Mutating a minibinder against mannose-1-phosphate guanylyltransferase/mannose-6-phosphate isomerase

Target sequence, from the Actinomycetes enzyme and possibly a single domain of it: MQQTADAQPTGPTQPEAPSVLVDERPWGRFEQLALNEQVTVKIITVEPGHRLSLQTHTSRDESWKVLDEGLTVEIGGVAWAPQVGEQVWIPRGVTHRVGCTGSSAARFVEVAYGEFDECDIVRLEDDYARPETPDRA

Starting minibinder, 93 residues: SAELERRNRAALAQLQFLQYVAQNPGNGGPEGAYGRIRSALARARELLEEADRGEHNLSPADRALTEELIVILQRQLREMEPAVAEARRRRQQ

Folding the sequences together gives this model.
């Protein structure tokens, strides 16, 4: 049901995307994607020639950390092929989609900031016959 | 209508993201950043065309902002061309 504790979502429309802290150490470095905050984290794999639905959600921002080559992303109508290690920012209310145009499956880490609510997801376009999409052609 | 209101909100979110892109153009190597800015420019032009067709409404201020972003994005593409050309040459070595 409703997550009233987060009734005023912080706007991702500010010029300031979440900063990823990169901390250099003698052995290498780490990149801190979240610190002491509520997040949902997923590793998502996209198979060659497939793409996720075009989606939007109004109550949370997301950050994607690209792990493999071969992804193409579309954020707010802007499409590009992110490099391995690139951070992709998805402000709330902005449409987004990711696909794999490479020859091998490609992965990214999705960090969703705040309480995750599947009911907040709106699918605008879907290549597959799933709920809210006619499953007969 | 409710559908027009939804399209208006989507257009505003896209415009806000275009502002973000204009302020953060160097998020990848030269060729990646160039592609993103080029796509952003195309999207900004599409937002104006869609408004002209009545698919969504842009306030006079939002239209002016979109026009300003087009100018900014065009300038950024021109400024990036030497680095993109150099990156392409290095890949061909």
């Amino acid at each position: 049901m409703q997550q009233t504790a987060d009734a005023q979502p912080t706007g991702p429309t500010q010029p300031e995307a979440p900063s990823v802290l990169v901390d250099e150490r003698p052995w290498g470095r780490f990149e801190q994607l979240a610190l002491n905050e509520q997040v949902t984290v997923k590793i998502i794999t996209v198979e060659p020639g497939h793409r996720l639905s075009l989606q939007t959600h109004t109550s949370r921002d997301e950050s994607w950390k690209v792990l493999d080559e071969g992804l193409t992303v579309e954020i707010g109508g802007v499409a590009w092929a992110p490099q391995v290690g690139e951070q992709v920012w998805i402000p709330r209310g902005v449409t987004h989609r990711v696909g794999c145009t490479g020859s091998s499956a490609a992965r990214f880490v999705e960090v969703a900031y705040g309480e995750f609510d599947e009911c907040d997801i709106v699918r605008l376009e879907d290549d597959y016959a799933r709920p809210e999409t006619p499953d007969r052609a | 209508s409710a559908e027009l209101e939804r399209r208006n909100r989507a257009a505003l979110a896209q415009l806000q993201f275009l502002q973000y892109v204009a302020q953060n153009p160097g998020n990848g190597g030269p060729e990646g950043a160039y592609g993103r800015i080029r796509s952003a420019l195309a999207r900004a032009r599409e937002l104006l065309e869609e408004a002209d067709r009545g698919e969504h409404n842009l306030s006079p201020a939002d239209r002016a902002l979109t026009e300003e972003l087009i100018v900014i994005l065009q300038r950024q593409l021109r400024e990036m061309e030497p680095a993109v050309a150099e990156a392409r040459r290095r890949r061909q070595q």

The site lay on target strands carrying I75, V78, A79, W80 and E86 to W89, and on neighboring loops. The binder met it with Q14, F17 and Y20 from helix 1, N27 from a loop, and R36, S39, A40 and R43 from helix 2. All structures and binding changes described here were predicted by computation, and none was checked by measurement. Each trial was compared with the baseline, the best design up to that point.

Trial 1. Q14M replaced a binder glutamine that rested against target G76. Predicted affinity decreased. The variant could not be placed reliably on the target, but a long, nonpolar side chain may have been a poor match for this glycine turn.

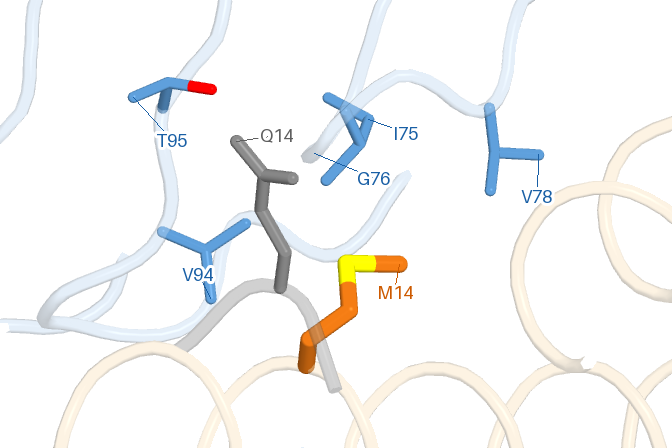
Q14M near target I75, G76 and V94, with the old side chain in gray, the new one in orange and target residues in blue. The close-ups each come from a single predicted structure, whose polar contacts are dashed; the description keeps to bonds found in a majority of the models.

Trial 2. F17I and A40S changed the binder ring lying on target I75, V78 and P91 and the alanine against target V78. The pair was computed to be unfavorable, and its binding geometry was uncertain. Either mutation could have reduced the nonpolar cover over this patch.

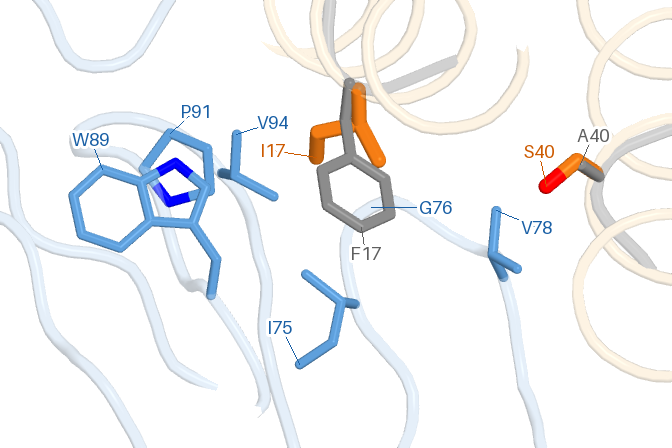
F17I and A40S, overlaid on the earlier pose, with target I75, V78 and P91.

Trial 3. Y20W enlarged a binder aromatic that touched target A17 and W89. The mutation was predicted to stabilize the complex and entered the baseline. In a shifted pose, the tryptophan lay against target V88 and W89, where its broader ring probably covered the strand better. Binder Q14 gained a hydrogen bond to the target G76 backbone, while binder S39 lost its bond to target A79 and binder A40 left target V78.

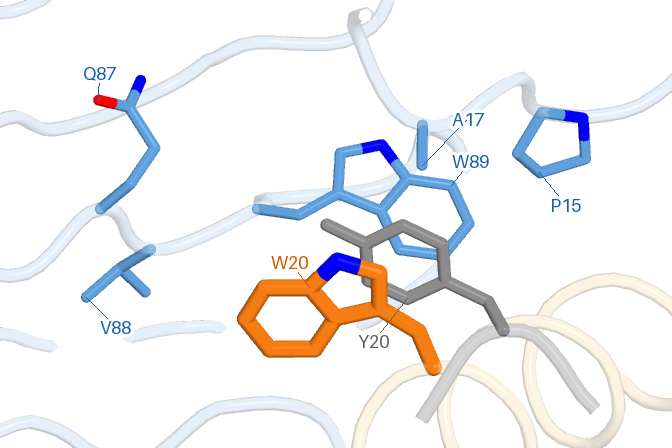
Y20W with target A17, V88 and W89.

Trial 4. F17H altered the binder ring now seated on target I75, V78, W80 and P91, and R43S shortened an arginine that grazed target G76. Together they were expected to hurt. No dependable pose emerged. A polar histidine plausibly suited the hydrophobic patch less well, though the serine may have shared the cost.

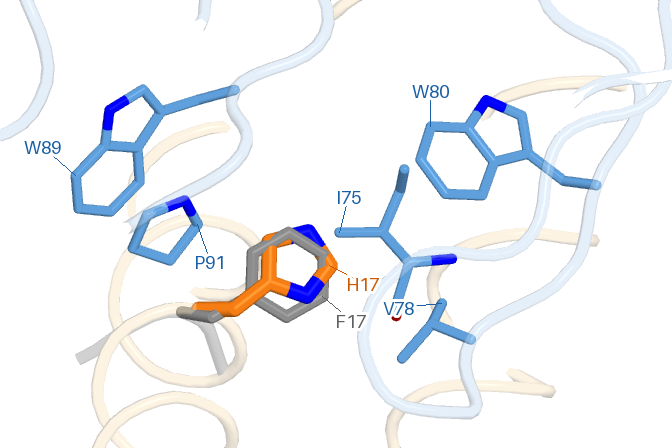
F17H with target I75, V78, W80 and P91.

Trial 5. N27P put proline in the binder loop, where asparagine leaned on target Q83. Predicted affinity decreased sharply, and the model settled on no clear arrangement. Proline restricts the backbone and cannot donate a hydrogen bond, so it may have changed how the loop met the target.

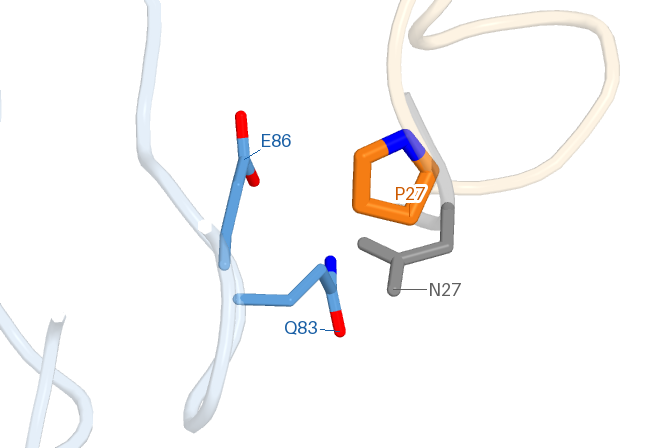
N27P beside target Q83 and E86.

Trial 6. F17W enlarged the binder ring that contacted target I75, V78, W80 and P91. This was computed to be strongly unfavorable. There was no trustworthy structure to inspect, but the space among these residues may have been too tight for an indole.

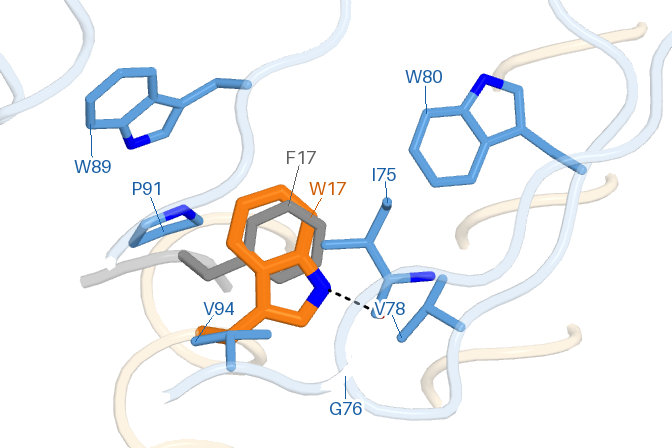
F17W among target I75, V78, W80 and P91.

Trial 7. R9E reversed a charge on binder helix 1, and L18K added one. The old residues only brushed target Q14 and V78, respectively. The pair was predicted to destabilize the complex greatly and gave no reliable pose. Such faint contacts did not explain so large an effect.

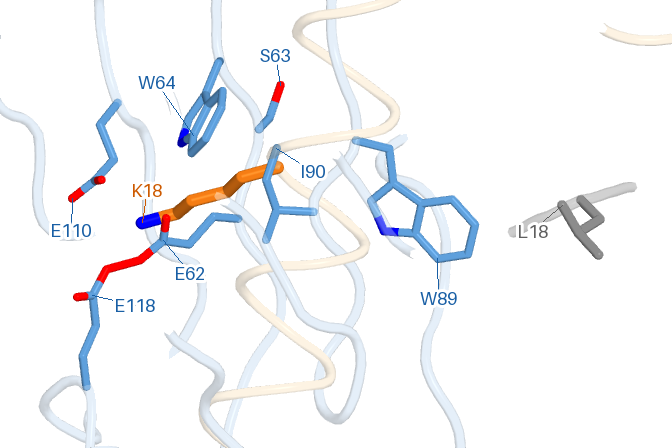
L18K, overlaid on the earlier pose, with target E62, W64, W89 and E110.

Trial 8. R7Y and R43Y exchanged two binder arginines for tyrosines. The first had no lasting target contact, and the second skimmed target G76. Predicted affinity fell steeply, leaving the binder's placement unresolved. Lost positive charge may have mattered against this acidic target, but the contacts offered no clear cause.

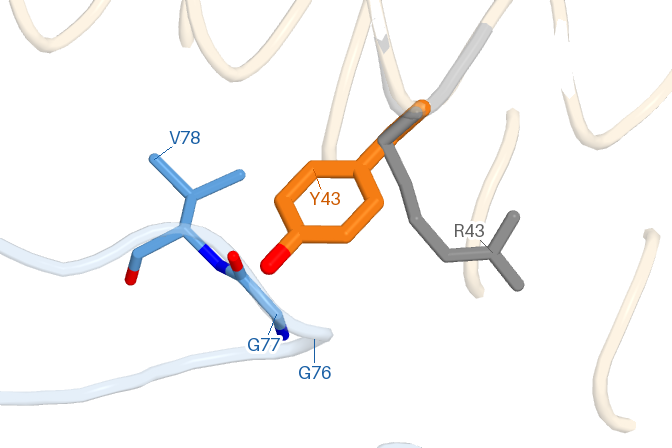
R43Y, overlaid on the earlier pose, with target G76, G77 and V78.

Trial 9. W20F shrank the binder ring lying against target V88 and W89. The mutation was expected to hurt. The pose moved, and phenylalanine touched target A17 and W89, as tyrosine had. Binder A40 returned to target V78, while binder Q14 lost its hydrogen bond to target G76. Both smaller rings thus missed target V88, suggesting that tryptophan's reach was its advantage.

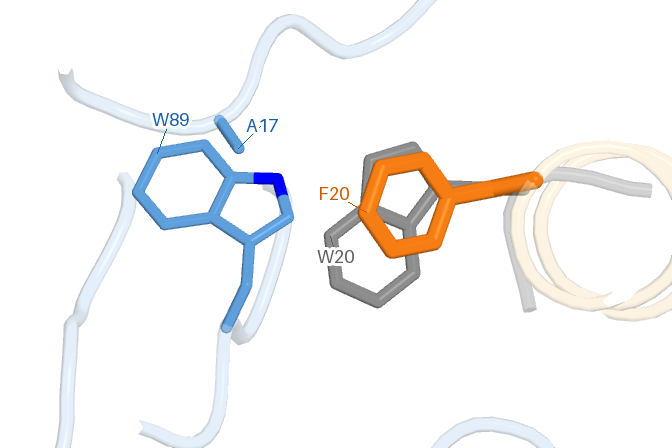
W20F with target A17 and W89, the old binder superimposed on the new pose.

Trial 10. Q16R replaced a binder glutamine in light contact with target Q14, P15 and W89, and G32S replaced a helix 2 glycine with no steady partner. Predicted affinity increased greatly, and both mutations joined the baseline. The arginine made no persistent contact, whereas the serine hydrogen-bonded to target W80 and E86. As the pose shifted, binder N27 and S39 bonded to the backbone of target Q87 and A79, respectively, and binder F17 lost its packing against target W80. The added hydrogen bonds were a plausible source of the gain, but this trial could not separate the two mutations.

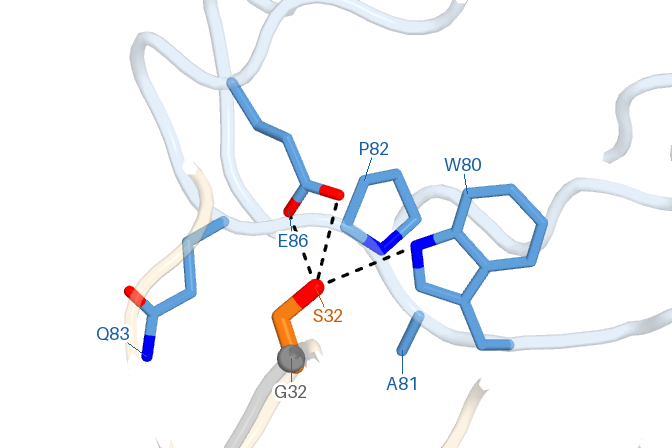
G32S with target W80 and E86, the old binder superimposed on the new pose.

Trial 11. G35D and R36L changed neighbors on binder helix 2, where the glycine grazed target A79 and W80 and the arginine lay on target W80. The combination was computed to be highly unfavorable. The new residues kept those contacts, but the pose moved. Binder F17, W20 and R43 gained contacts, while hydrogen bonds from binder N27 to target Q87 and binder S32 to target E86 disappeared. Adding an acid and removing a base near target E86 may have disturbed this polar region.

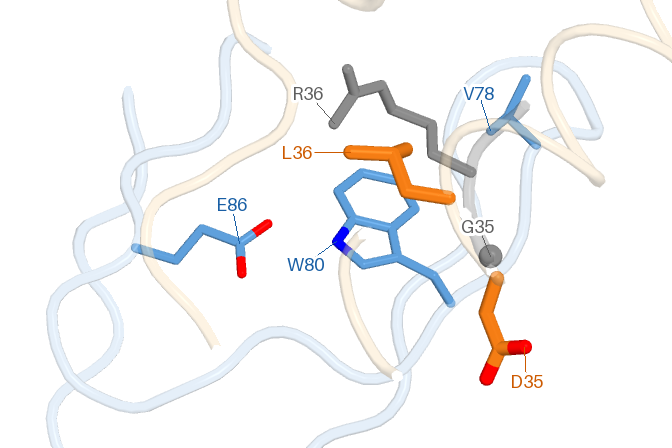
G35D and R36L with target V78, W80 and E86.

Trial 12. R9E and N27P replaced a binder arginine that brushed target D6 and Q8 and the asparagine bonded to the target Q87 backbone. The pair was expected to hurt badly. The glutamate found no stable partner, and the proline rested on target E86 without the hydrogen bond. That loss was a plausible cause, given proline's result in trial 5, although R9E may have contributed.

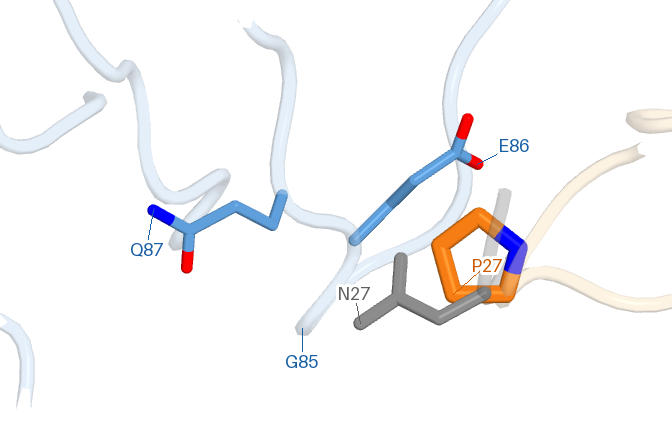
N27P with target G85, E86 and Q87.

Trial 13. Q14T shortened the binder residue that hydrogen-bonded to the backbone of target G76. The mutation was computed to be favorable and was carried into the baseline. Threonine sat against that glycine without the bond. Its compact shape may have fitted the turn better than the longer, more flexible glutamine or methionine.

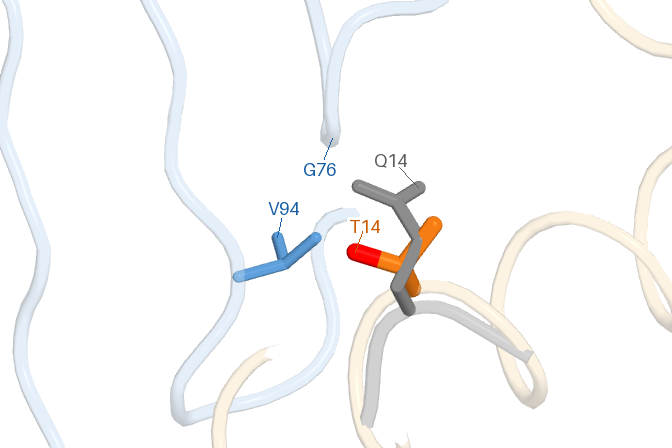
Q14T with target G76 and V94, the old binder superimposed on the new pose.

Trial 14. R16L removed a binder arginine that lightly touched target Q14, W89, P91 and R92. Predicted affinity decreased. Leucine held no steady contact, so it perhaps lacked the reach or polarity useful at this rim of the site.

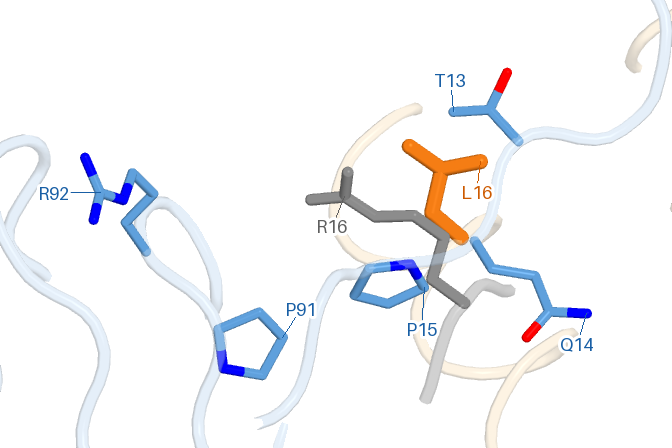
R16L near target Q14, P91 and R92.

Trial 15. R36F replaced the binder arginine that lay on target W80 and by now formed a salt bridge with target E86, while A40K lengthened the alanine against target V78. These mutations were predicted to destabilize the complex severely, and no credible pose was found. Phenylalanine could not form the salt bridge, and lysine may have crowded the valine. Either could have been responsible.

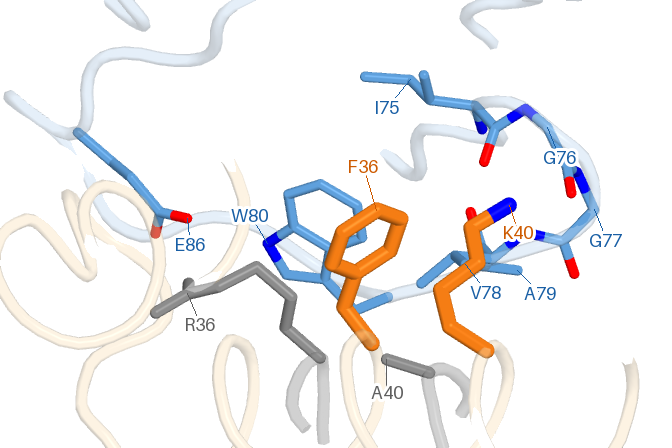
R36F and A40K, overlaid on the earlier pose, with target V78, W80 and E86.

Trial 16. R16Q restored the binder's original glutamine in place of the arginine skirting target Q14, W89, P91 and R92. The reversal was computed to be unfavorable, and glutamine made no lasting contact. Arginine therefore appeared to contribute in its own right, possibly through charge, though its loose contacts did not show how.

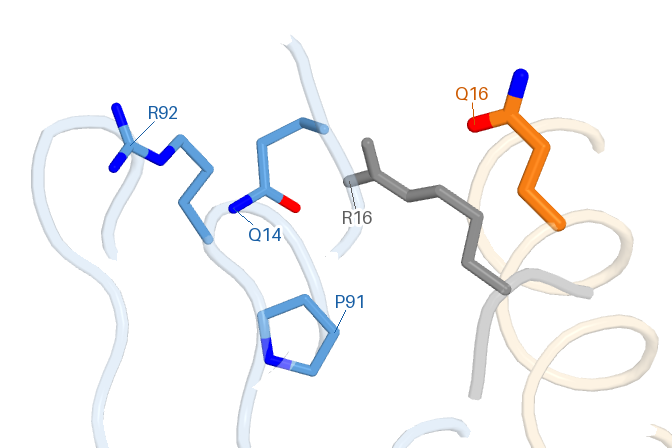
R16Q with target Q14, P91 and R92.

Trial 17. T14M and F17L changed the binder threonine on target G76 and the phenylalanine on target I75, V78, W80 and P91. Predicted affinity decreased by a large margin, and the complex could not be modelled with confidence. Methionine had been unfavorable in trial 1, and leucine lacked the flat aromatic face, so both may have played a part.

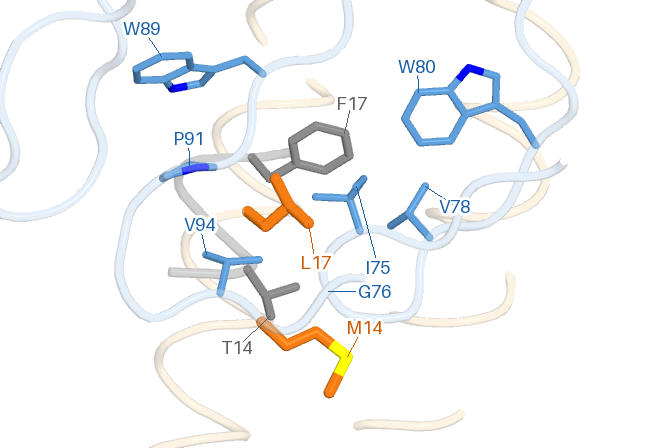
T14M and F17L with target I75, G76, V78, W80 and P91.

The best design overall was the baseline set in trial 13, carrying Q14T, Q16R, Y20W and G32S. Its predicted affinity was far above that of the start, and its interface was modelled with confidence.

Final sequence: SAELERRNRAALATLRFLQWVAQNPGNGGPESAYGRIRSALARARELLEEADRGEHNLSPADRALTEELIVILQRQLREMEPAVAEARRRRQQ

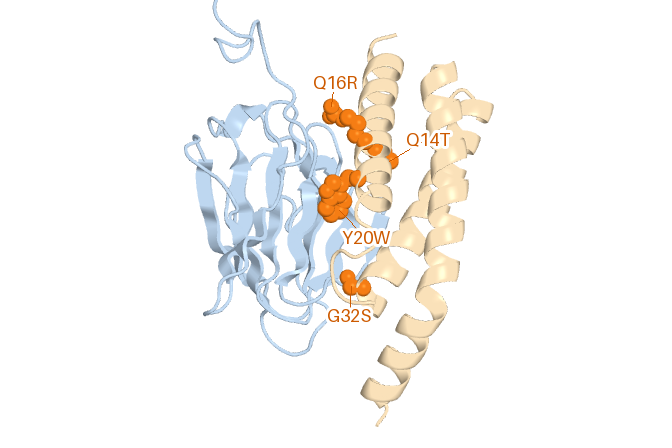
The whole final complex, with the target in pale blue, the binder in pale orange and side chains that differ from the start as orange spheres.

The predictions favored a binder with two aromatic anchors on helix 1: phenylalanine at position 17, over target I75, V78, W80 and P91, and tryptophan at 20, against target V88 and W89. Beside them, they preferred a compact threonine at binder position 14 and arginine at 16. Polar contacts completed the favored interface. Binder N27, S39 and R43 bonded to the target backbone at Q87, A79 and G76, respectively, while binder S32 and R36 both engaged target W80 and E86.

On the binder, the predictions argued against tryptophan at 17, a smaller ring at 20, methionine at 14, leucine or glutamine at 16, and proline at 27. With less certainty, because these mutations came in pairs, they also disfavored other replacements of F17, larger or polar residues in place of A40, added charges at 18 and 35, and removal of the arginines at 7, 9, 36 and 43.